The binder covered a mostly helical surface of an HTH marR-type domain-containing protein from Pseudonocardia, where hydrophobic side chains lie among glutamates and arginines. All structures and binding outcomes here were computed, and none was measured in an experiment.

Target sequence: MIRRLHQLHDSIWEKELGGVFTPPQFGVLATLAARPGIHQQKLCSLVALDSSTGSDVVNRLIRAGLIRRRRDEHDRRRYLLELTAKGRASLTETAPSVVEVNARLTRALPESDRAALLAHIDRILSEEPGR

Starting binder: SNREKLLRLLKKLEKALKKAGMHKEAKTVKKIRKGGGKDIRKISKILHKFQRKARRKLAKEKDPKKRRHLEKVIEILYYVFLVLLKSN

The two are predicted to dock like this:
């Protein structure tokens, strides 16, 4: 059930955003837009990526010029991540397609049922320890 | 709430669009705001068109004052899209 829903989301995502961003790449951009200047470990936790996969995604986005890394002024052993101007522009250019992905995923639901589904998902995710 | 934040940003966007000379778009944003900002899919498509128009105008605009007004429109749209993503 949930695996099939995830597969449907991936299929819709590929149609709307294939070749632009993967879901994890967009997740990193959107998270940094909401929380600029967070540590890479925190970012990986927020986007549910393990350290290795998260580092690969971050490095690819740095090479693309969409995010940058800088030392934390208050803890020089750690790095902070933030969007570049190019990253902010790419986010706003792709955001409508992501809205469309979610709208298409739930298109069979009346708005009240869609809102209830999202609220239930939020509740389920909020009960997860360490999240 | 995300709805309240969206409506505040739409009010700022309406004002910025007027200052940028995008009066037709400002009227559309006013209608969206008065309607309560509920149809996220429709709002996203409309505002994406306004973003593209503002960027095209900025690419051609040489007057520093007019450029600054267009840059403000694009900046506010960035934050509007962040709220739309959270509300989705």
């Amino acid at each position: 059930m949930i695996r099939r829903l995830h597969q449907l989301h991936d299929s819709i995502w590929e149609k709307e955003l294939g070749g632009v961003f993967t879901p994890p790449q967009f997740g990193v951009l959107a998270t940094l837009a909401a929380r600029p200047g967070i540590h890479q470990q925190k970012l990986c936790s927020l986007v549910a990526l393990d350290s290795s996969t998260g580092s690969d995604v971050v490095n690819r986005l740095i090479r693309a010029g969409l995010i940058r890394r800088r030392r934390d002024e208050h803890d020089r052993r750690r790095y902070l991540l933030e969007l570049t101007a190019k990253g902010r522009a790419s986010l706003t250019e792709t955001a409508p397609s992501v809205v469309e992905v979610n709208a298409r995923l739930t298109r069979a639901l009346p708005e009240s049922d869609r809102a209830a589904l999202l609220a239930h998902i939020d509740r389920i995710l909020s009960e997860e320890p360490g999240r | 709430s995300n709805r309240e934040k969206l409506l505040r940003l739409l009010k700022k966007l309406e004002k910025a669009l007027k200052k940028a000379g995008m009066h037709k778009e400002a009227k559309t944003v006013k209608k969206i705001r008065k309607g309560g900002g509920k149809d996220i899919r429709k709002i996203s498509k409309i505002l994406h068109k306004f973003q593209r128009k503002a960027r095209r105008k900025l690419a051609k605009e040489k007057d520093p004052k007019k450029r600054r007004h267009l840059e403000k429109v694009i900046e506010i749209l960035y934050y509007v899209f962040l709220v739309l993503l959270k509300s989705n």

The binder's third helix ran along target residues T92 to R104, while its fourth reached target F26, A33 and R88 to V98. Each mutant was built on and compared with the incumbent, the best design so far.

## Mutant 1: K45E and R55K

K45E with R55K was predicted to bind far worse, and no reliable complex emerged. Binder K45 had formed a salt bridge with target E100, while binder R55 had bonded to target T92 and E93. A glutamate facing E100 may have been repelled, though either substitution could have been responsible.

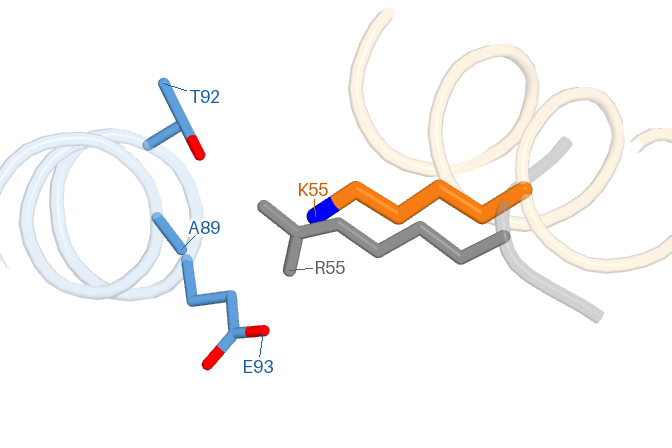
R55K near target A89, T92 and E93, with the old side chain gray, the new one orange and target residues blue. The close-ups each come from a single predicted structure, whose polar contacts are dashed; the text goes by what most predictions agree on, which may be fewer bonds.

## Mutant 2: G37A

G37A left predicted binding about the same. Neither glycine nor alanine at this binder loop position made lasting contact with the target, and the substitution was not kept.

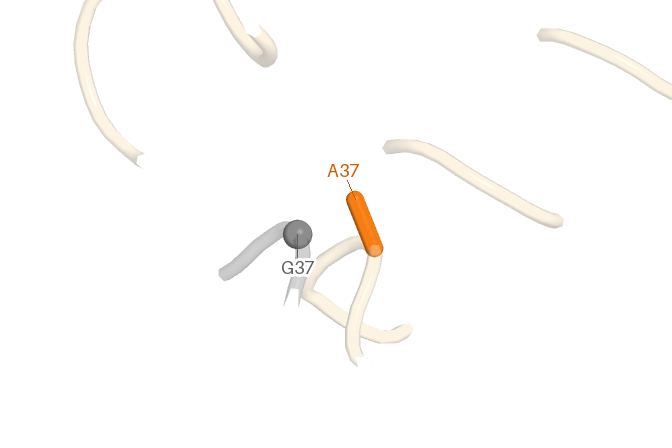
G37A, with no target residue close enough to draw.

## Mutant 3: Q51N and L85I

Q51N and L85I together were predicted to strengthen binding, and both entered the incumbent. The shorter N51 rested against target T92, where glutamine had made a hydrogen bond. I85 met the same hydrophobic target residues as leucine: F26, A95 and V98. Its branching may have fitted them better, but the interface also shifted elsewhere. Binder H48 gained a hydrogen bond to the target's E93 backbone, and binder K45 lost its salt bridge.

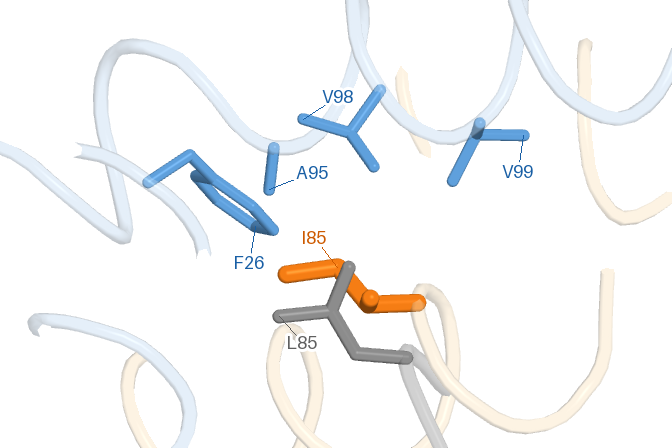
L85I among target F26, A95, V98 and V99.

## Mutant 4: R41K and R55N

R41K plus R55N was expected to hurt binding. Lysine preserved the salt bridge to target E100 but lost arginine's contact with target A103, suggesting that charge alone may not suffice. Binder R55 had by now only grazed target A89, and asparagine made no steady contact.

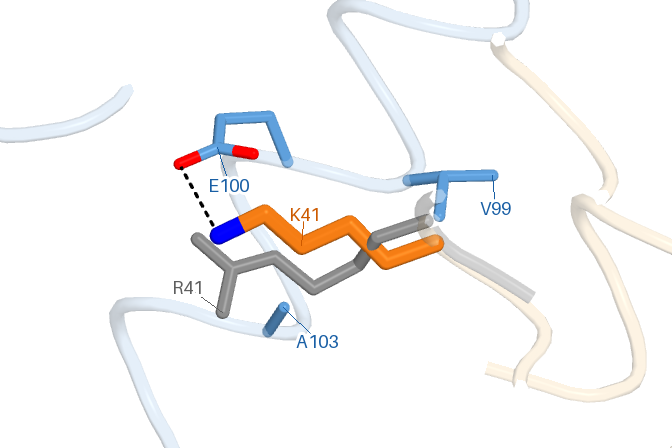
R41K beside target V99, E100 and A103.

## Mutant 5: F81L and L82F

F81L and L82F brought a large predicted loss, with no dependable binding arrangement. Binder F81 had lain across target T92, A95 and P96, and binder L82 against target A33. Swapping them preserved the overall hydrophobicity, so shape probably mattered.

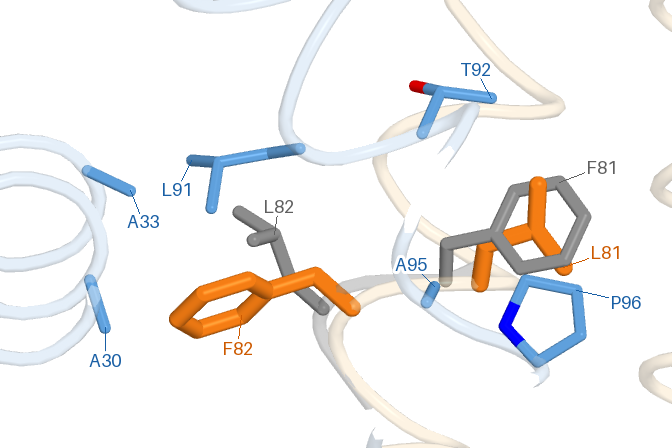
F81L and L82F laid onto the earlier design's pose, near target A33, T92, A95 and P96.

## Mutant 6: L84F

L84F made no appreciable difference to predicted binding and was dropped. Both side chains only brushed target V99, so the ring apparently found little extra surface to cover.

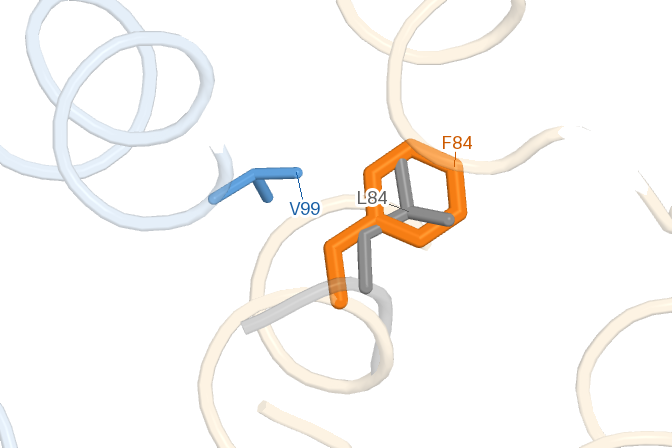
L84F next to target V99.

## Mutant 7: S44A and H48R

With S44A and H48R, the binder was predicted to bind better, and this mutant became the incumbent. Alanine kept serine's contacts with target P96 and V99, and its helix-friendly methyl group plausibly suited those nonpolar neighbours. Arginine retained histidine's packing against target E93 and P96 and its hydrogen bond to the E93 backbone. Its positive charge may have complemented that glutamate, although neither substitution was tested alone.

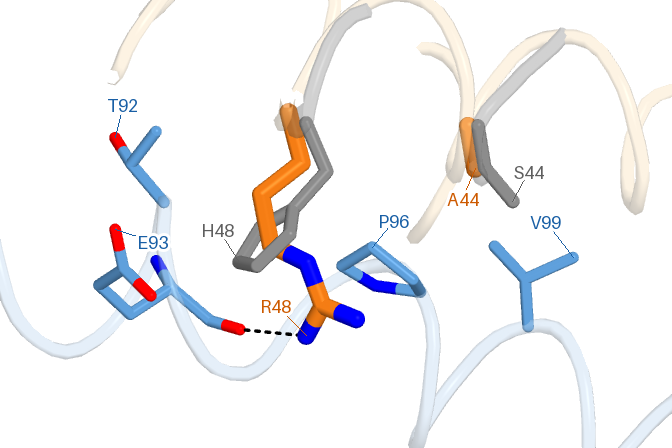
S44A and H48R facing target T92, E93, P96 and V99.

## Mutant 8: K45G and L84Y

K45G with L84Y was predicted to weaken binding greatly, leaving the binder without a credible placement. Binder K45 had only skimmed target P96 and E100, and binder L84 had skimmed target V99, so lost contacts explained little. Glycine may have loosened the third helix, or tyrosine's hydroxyl may have fitted poorly.

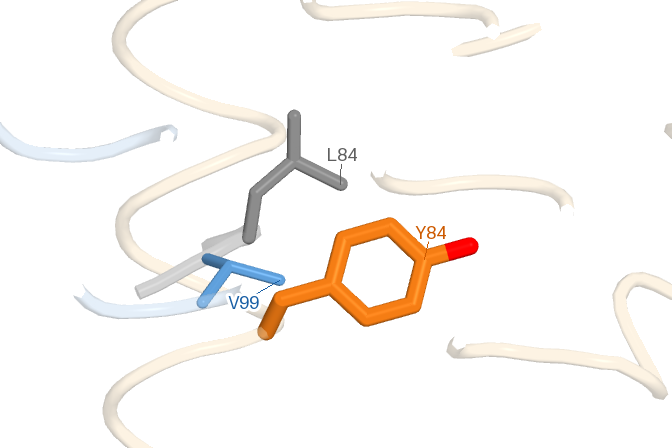
L84Y close to target V99.

## Mutant 9: N51L and F81D

N51L and F81D were expected to hurt badly, and the complex could not be modelled with confidence. Binder N51 had been only lightly in touch with target T92, whereas binder F81 had covered target T92 and A95. Putting a charge on that largely nonpolar patch seemed the likelier cause.

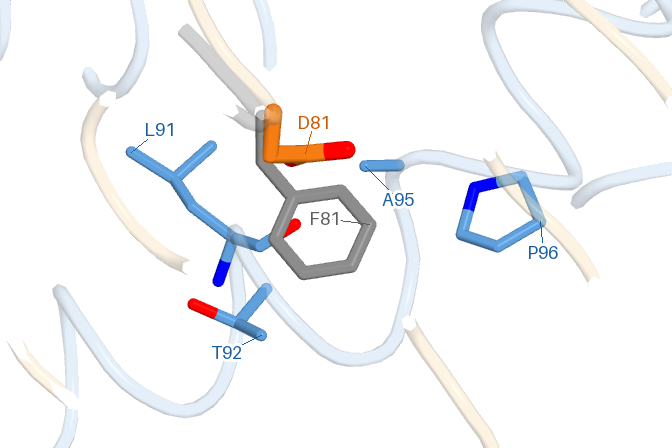
F81D laid onto the earlier design's pose, by target L91, T92, A95 and P96.

## Mutant 10: R41P and L82M

R41P with L82M gave a predicted loss. Proline touched target V99 but gave up arginine's contacts with target E100 and A103, and may have strained the helix. Methionine kept target A33 and also reached target L91, while binder I85 slipped off target V98.

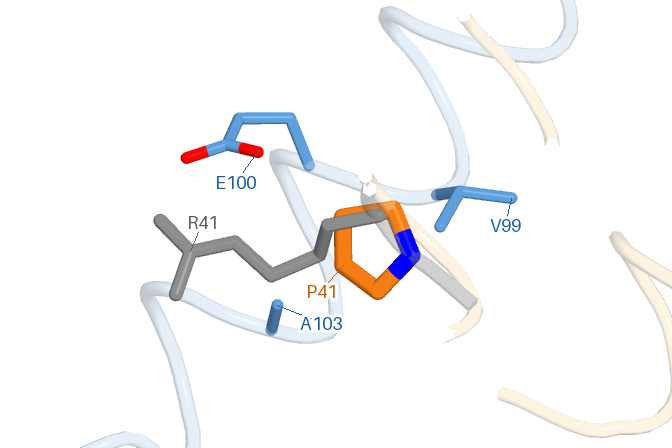
R41P opposite target V99, E100 and A103.

## Mutant 11: R41N and R48K

Combining R41N and R48K was predicted to make binding much worse. Asparagine replaced the salt bridge to target E100 with a hydrogen bond. Lysine stayed on target P96 but lost target E93, including the backbone hydrogen bond. Weakening both polar anchors at once could account for the drop.

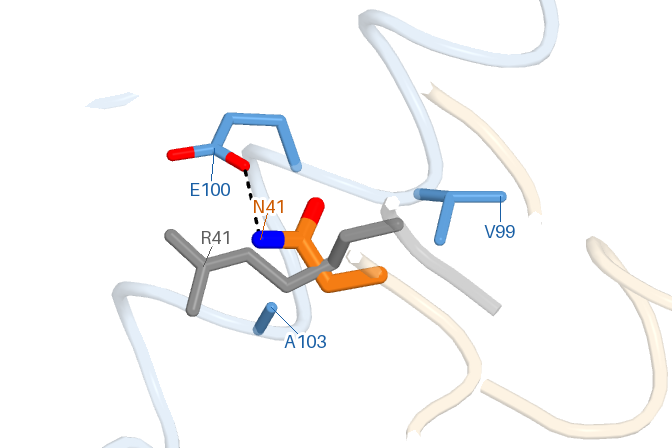
R41N alongside target V99, E100 and A103.

## Mutant 12: R41Y

R41Y alone was predicted to weaken binding. Tyrosine leaned on target P96 and E100 but forfeited the salt bridge and the contact with target A103. Aromatic packing apparently could not replace arginine's combination of reach and charge.

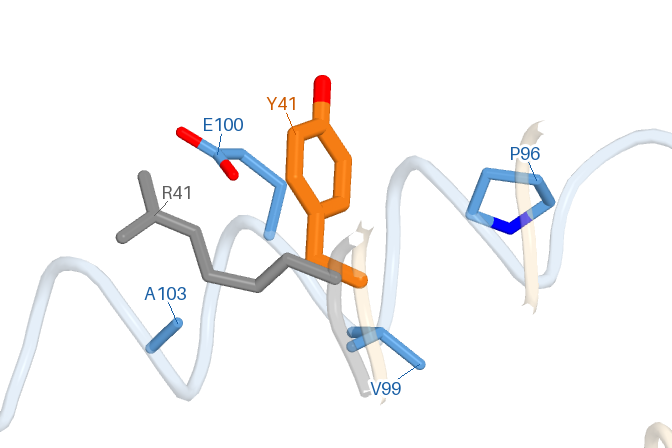
R41Y against target P96, V99, E100 and A103.

## Mutant 13: R41E and R48H

The mutant carrying R41E and R48H was predicted to bind worse. Glutamate traded target E100 for a salt bridge with target R114, while binder N88 lost a hydrogen bond to that arginine. Histidine kept the contacts with target E93 and P96. The new ion pair was seemingly not enough to offset the other changes.

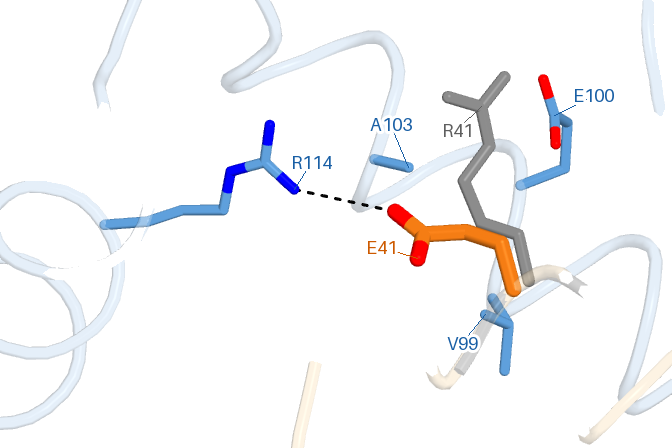
R41E with target V99, E100, A103 and R114.

## Mutant 14: Y79K

Y79K was expected to help binding and was carried forward. Neither side chain at this fourth-helix position touched the target steadily, and binder N88 lost its hydrogen bond to target R114, so the contacts did not explain the gain. Lysine may simply have suited the binder's own helix better.

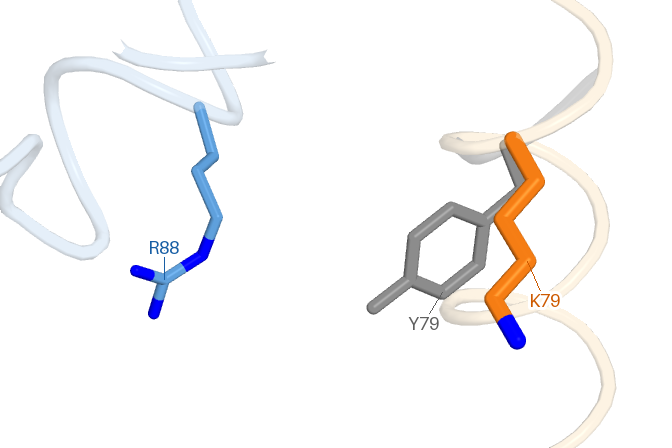
Y79K in the vicinity of target R88.

## Mutant 15: R48Q and I85L

R48Q and I85L produced a predicted loss. Glutamine retained the hydrogen bond to the target's E93 backbone, but lost the positive charge and the packing against that residue. Leucine still met target F26, A95 and V98. Binder N51 and Y78 also loosened their hold on target T92, so the cause remained unclear.

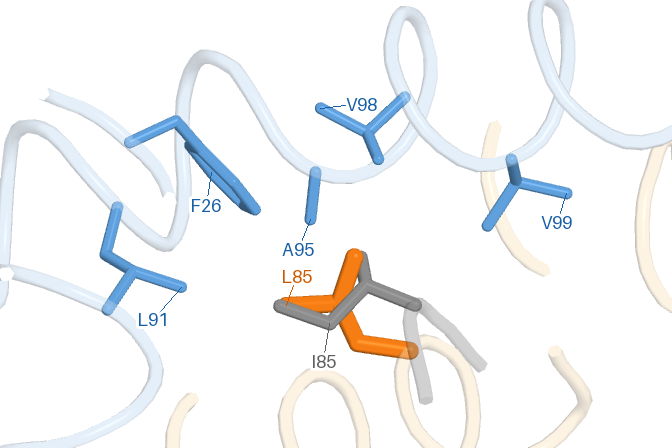
I85L amid target F26, L91, A95, V98 and V99.

## Mutant 16: R41E and F81I

R41E paired with F81I was predicted to weaken binding sharply. This time glutamate sat near the like-charged target E100, turning an attraction into a probable repulsion. Isoleucine still contacted target T92 and A95, though it may have covered them less well than the flat ring.

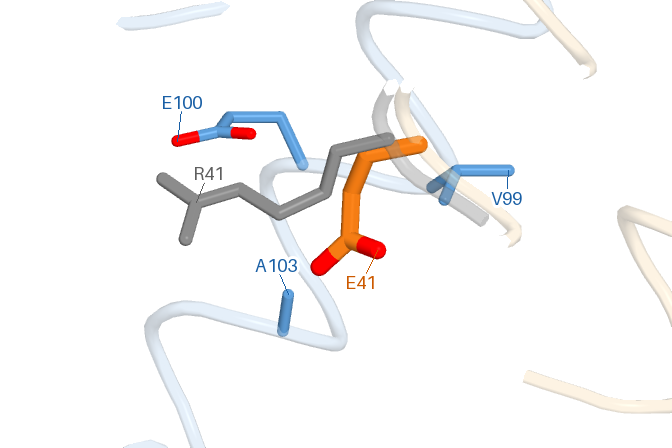
R41E near target V99, E100 and A103.

## Mutant 17: R55W

R55W was expected to hurt. Arginine had made only glancing contact with target A89, and tryptophan found no steady partner. So small a contact hardly explained the loss, which might instead reflect removing a positive charge near target E93.

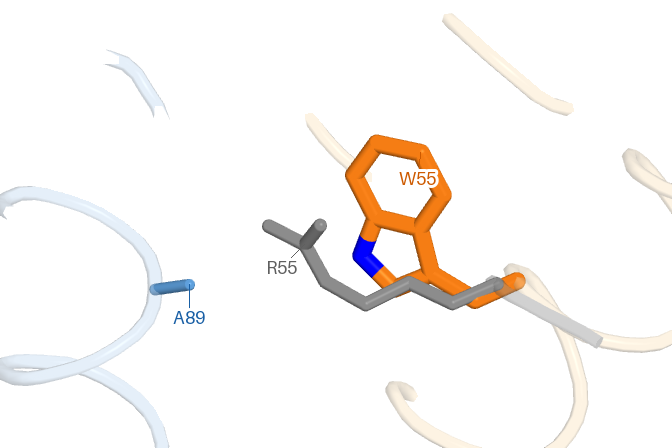
R55W beside target A89.

## Mutant 18: I40V and K45A

With I40V and K45A, the design was predicted to bind worse. Valine still met target V99, and alanine, like lysine, just grazed target P96. Binder N51 lost its hydrogen bond to target T92 and binder Y78 its contact there, hinting that the smaller side chains altered how the binder sat.

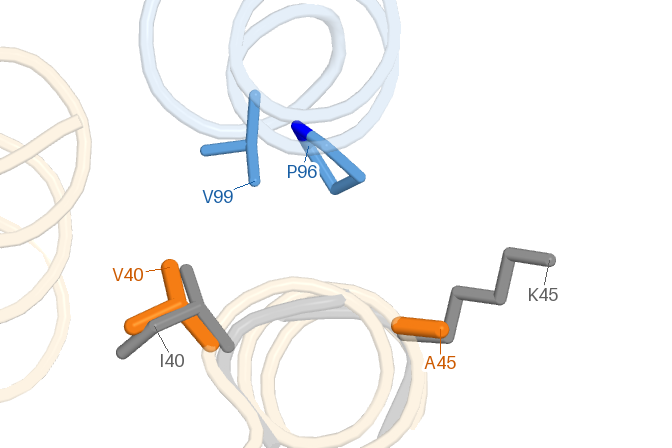
I40V and K45A facing target P96 and V99.

## Mutant 19: Y78T and F81S

Y78T together with F81S resulted in a predicted loss. Threonine hydrogen-bonded to the target's R88 backbone and touched target L91, but left target T92. Serine scarcely reached target T92 and A95. The new bond probably could not repay the removal of two aromatic rings.

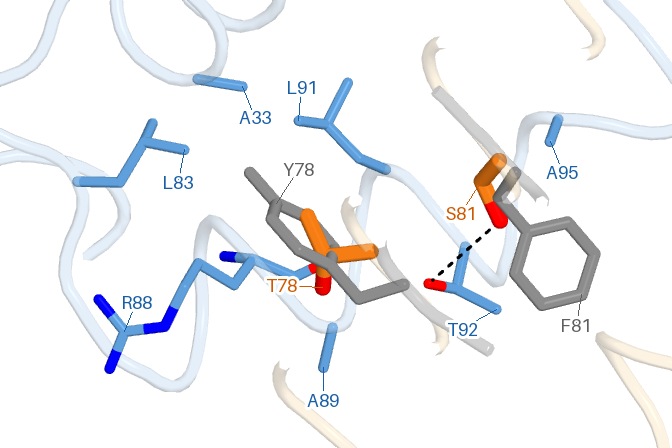
Y78T and F81S near target R88, L91, T92 and A95.

## The final design and the target's preferences

The best design overall was mutant 14, carrying S44A, H48R, Q51N, Y79K and L85I. It was predicted to bind far better than the starting binder, with a confidently modelled interface.

Final binder: SNREKLLRLLKKLEKALKKAGMHKEAKTVKKIRKGGGKDIRKIAKILRKFNRKARRKLAKEKDPKKRRHLEKVIEILYKVFLVLIKSN

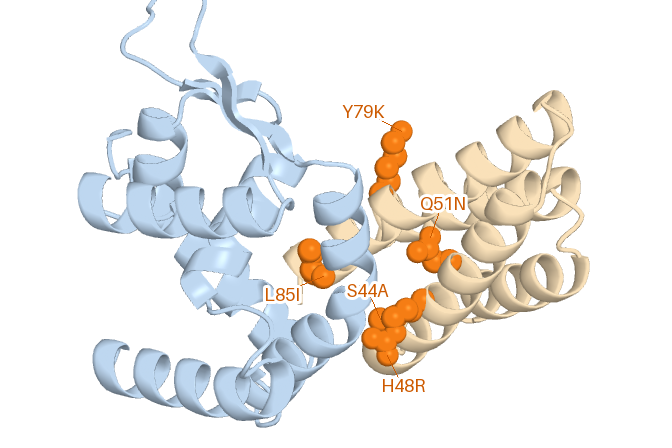
The final complex, with the target pale blue, the binder pale orange and side chains that differ from the start as orange spheres.

On the binder's third helix, the predictions favored long, positive side chains facing the target's glutamates. Binder R41 bridged to target E100 while lying over V99 and A103, and every mutant replacing it fared worse. Binder R48 held the target's E93 backbone, and binder R52 paired with its side chain. Nonpolar I40 and small A44 on the binder met target V99 and P96, while binder N51 hydrogen-bonded to target T92.

On the fourth helix, they favored well-fitted hydrophobic groups: aromatic Y78 and F81 over target R88, T92 and A95, L82 against target A33, and I85 against target F26, A95 and V98. The backbone of the binder's tail bonded to target R114, and lysine was preferred to tyrosine at binder position 79, outside the interface.

The predictions argued against acidic residues facing target E100, glycine or proline in the third helix, and replacing binder F81, K45 or R55. Most of those warnings came from paired substitutions, so the evidence was most direct for keeping the binder's arginines at positions 41 and 55.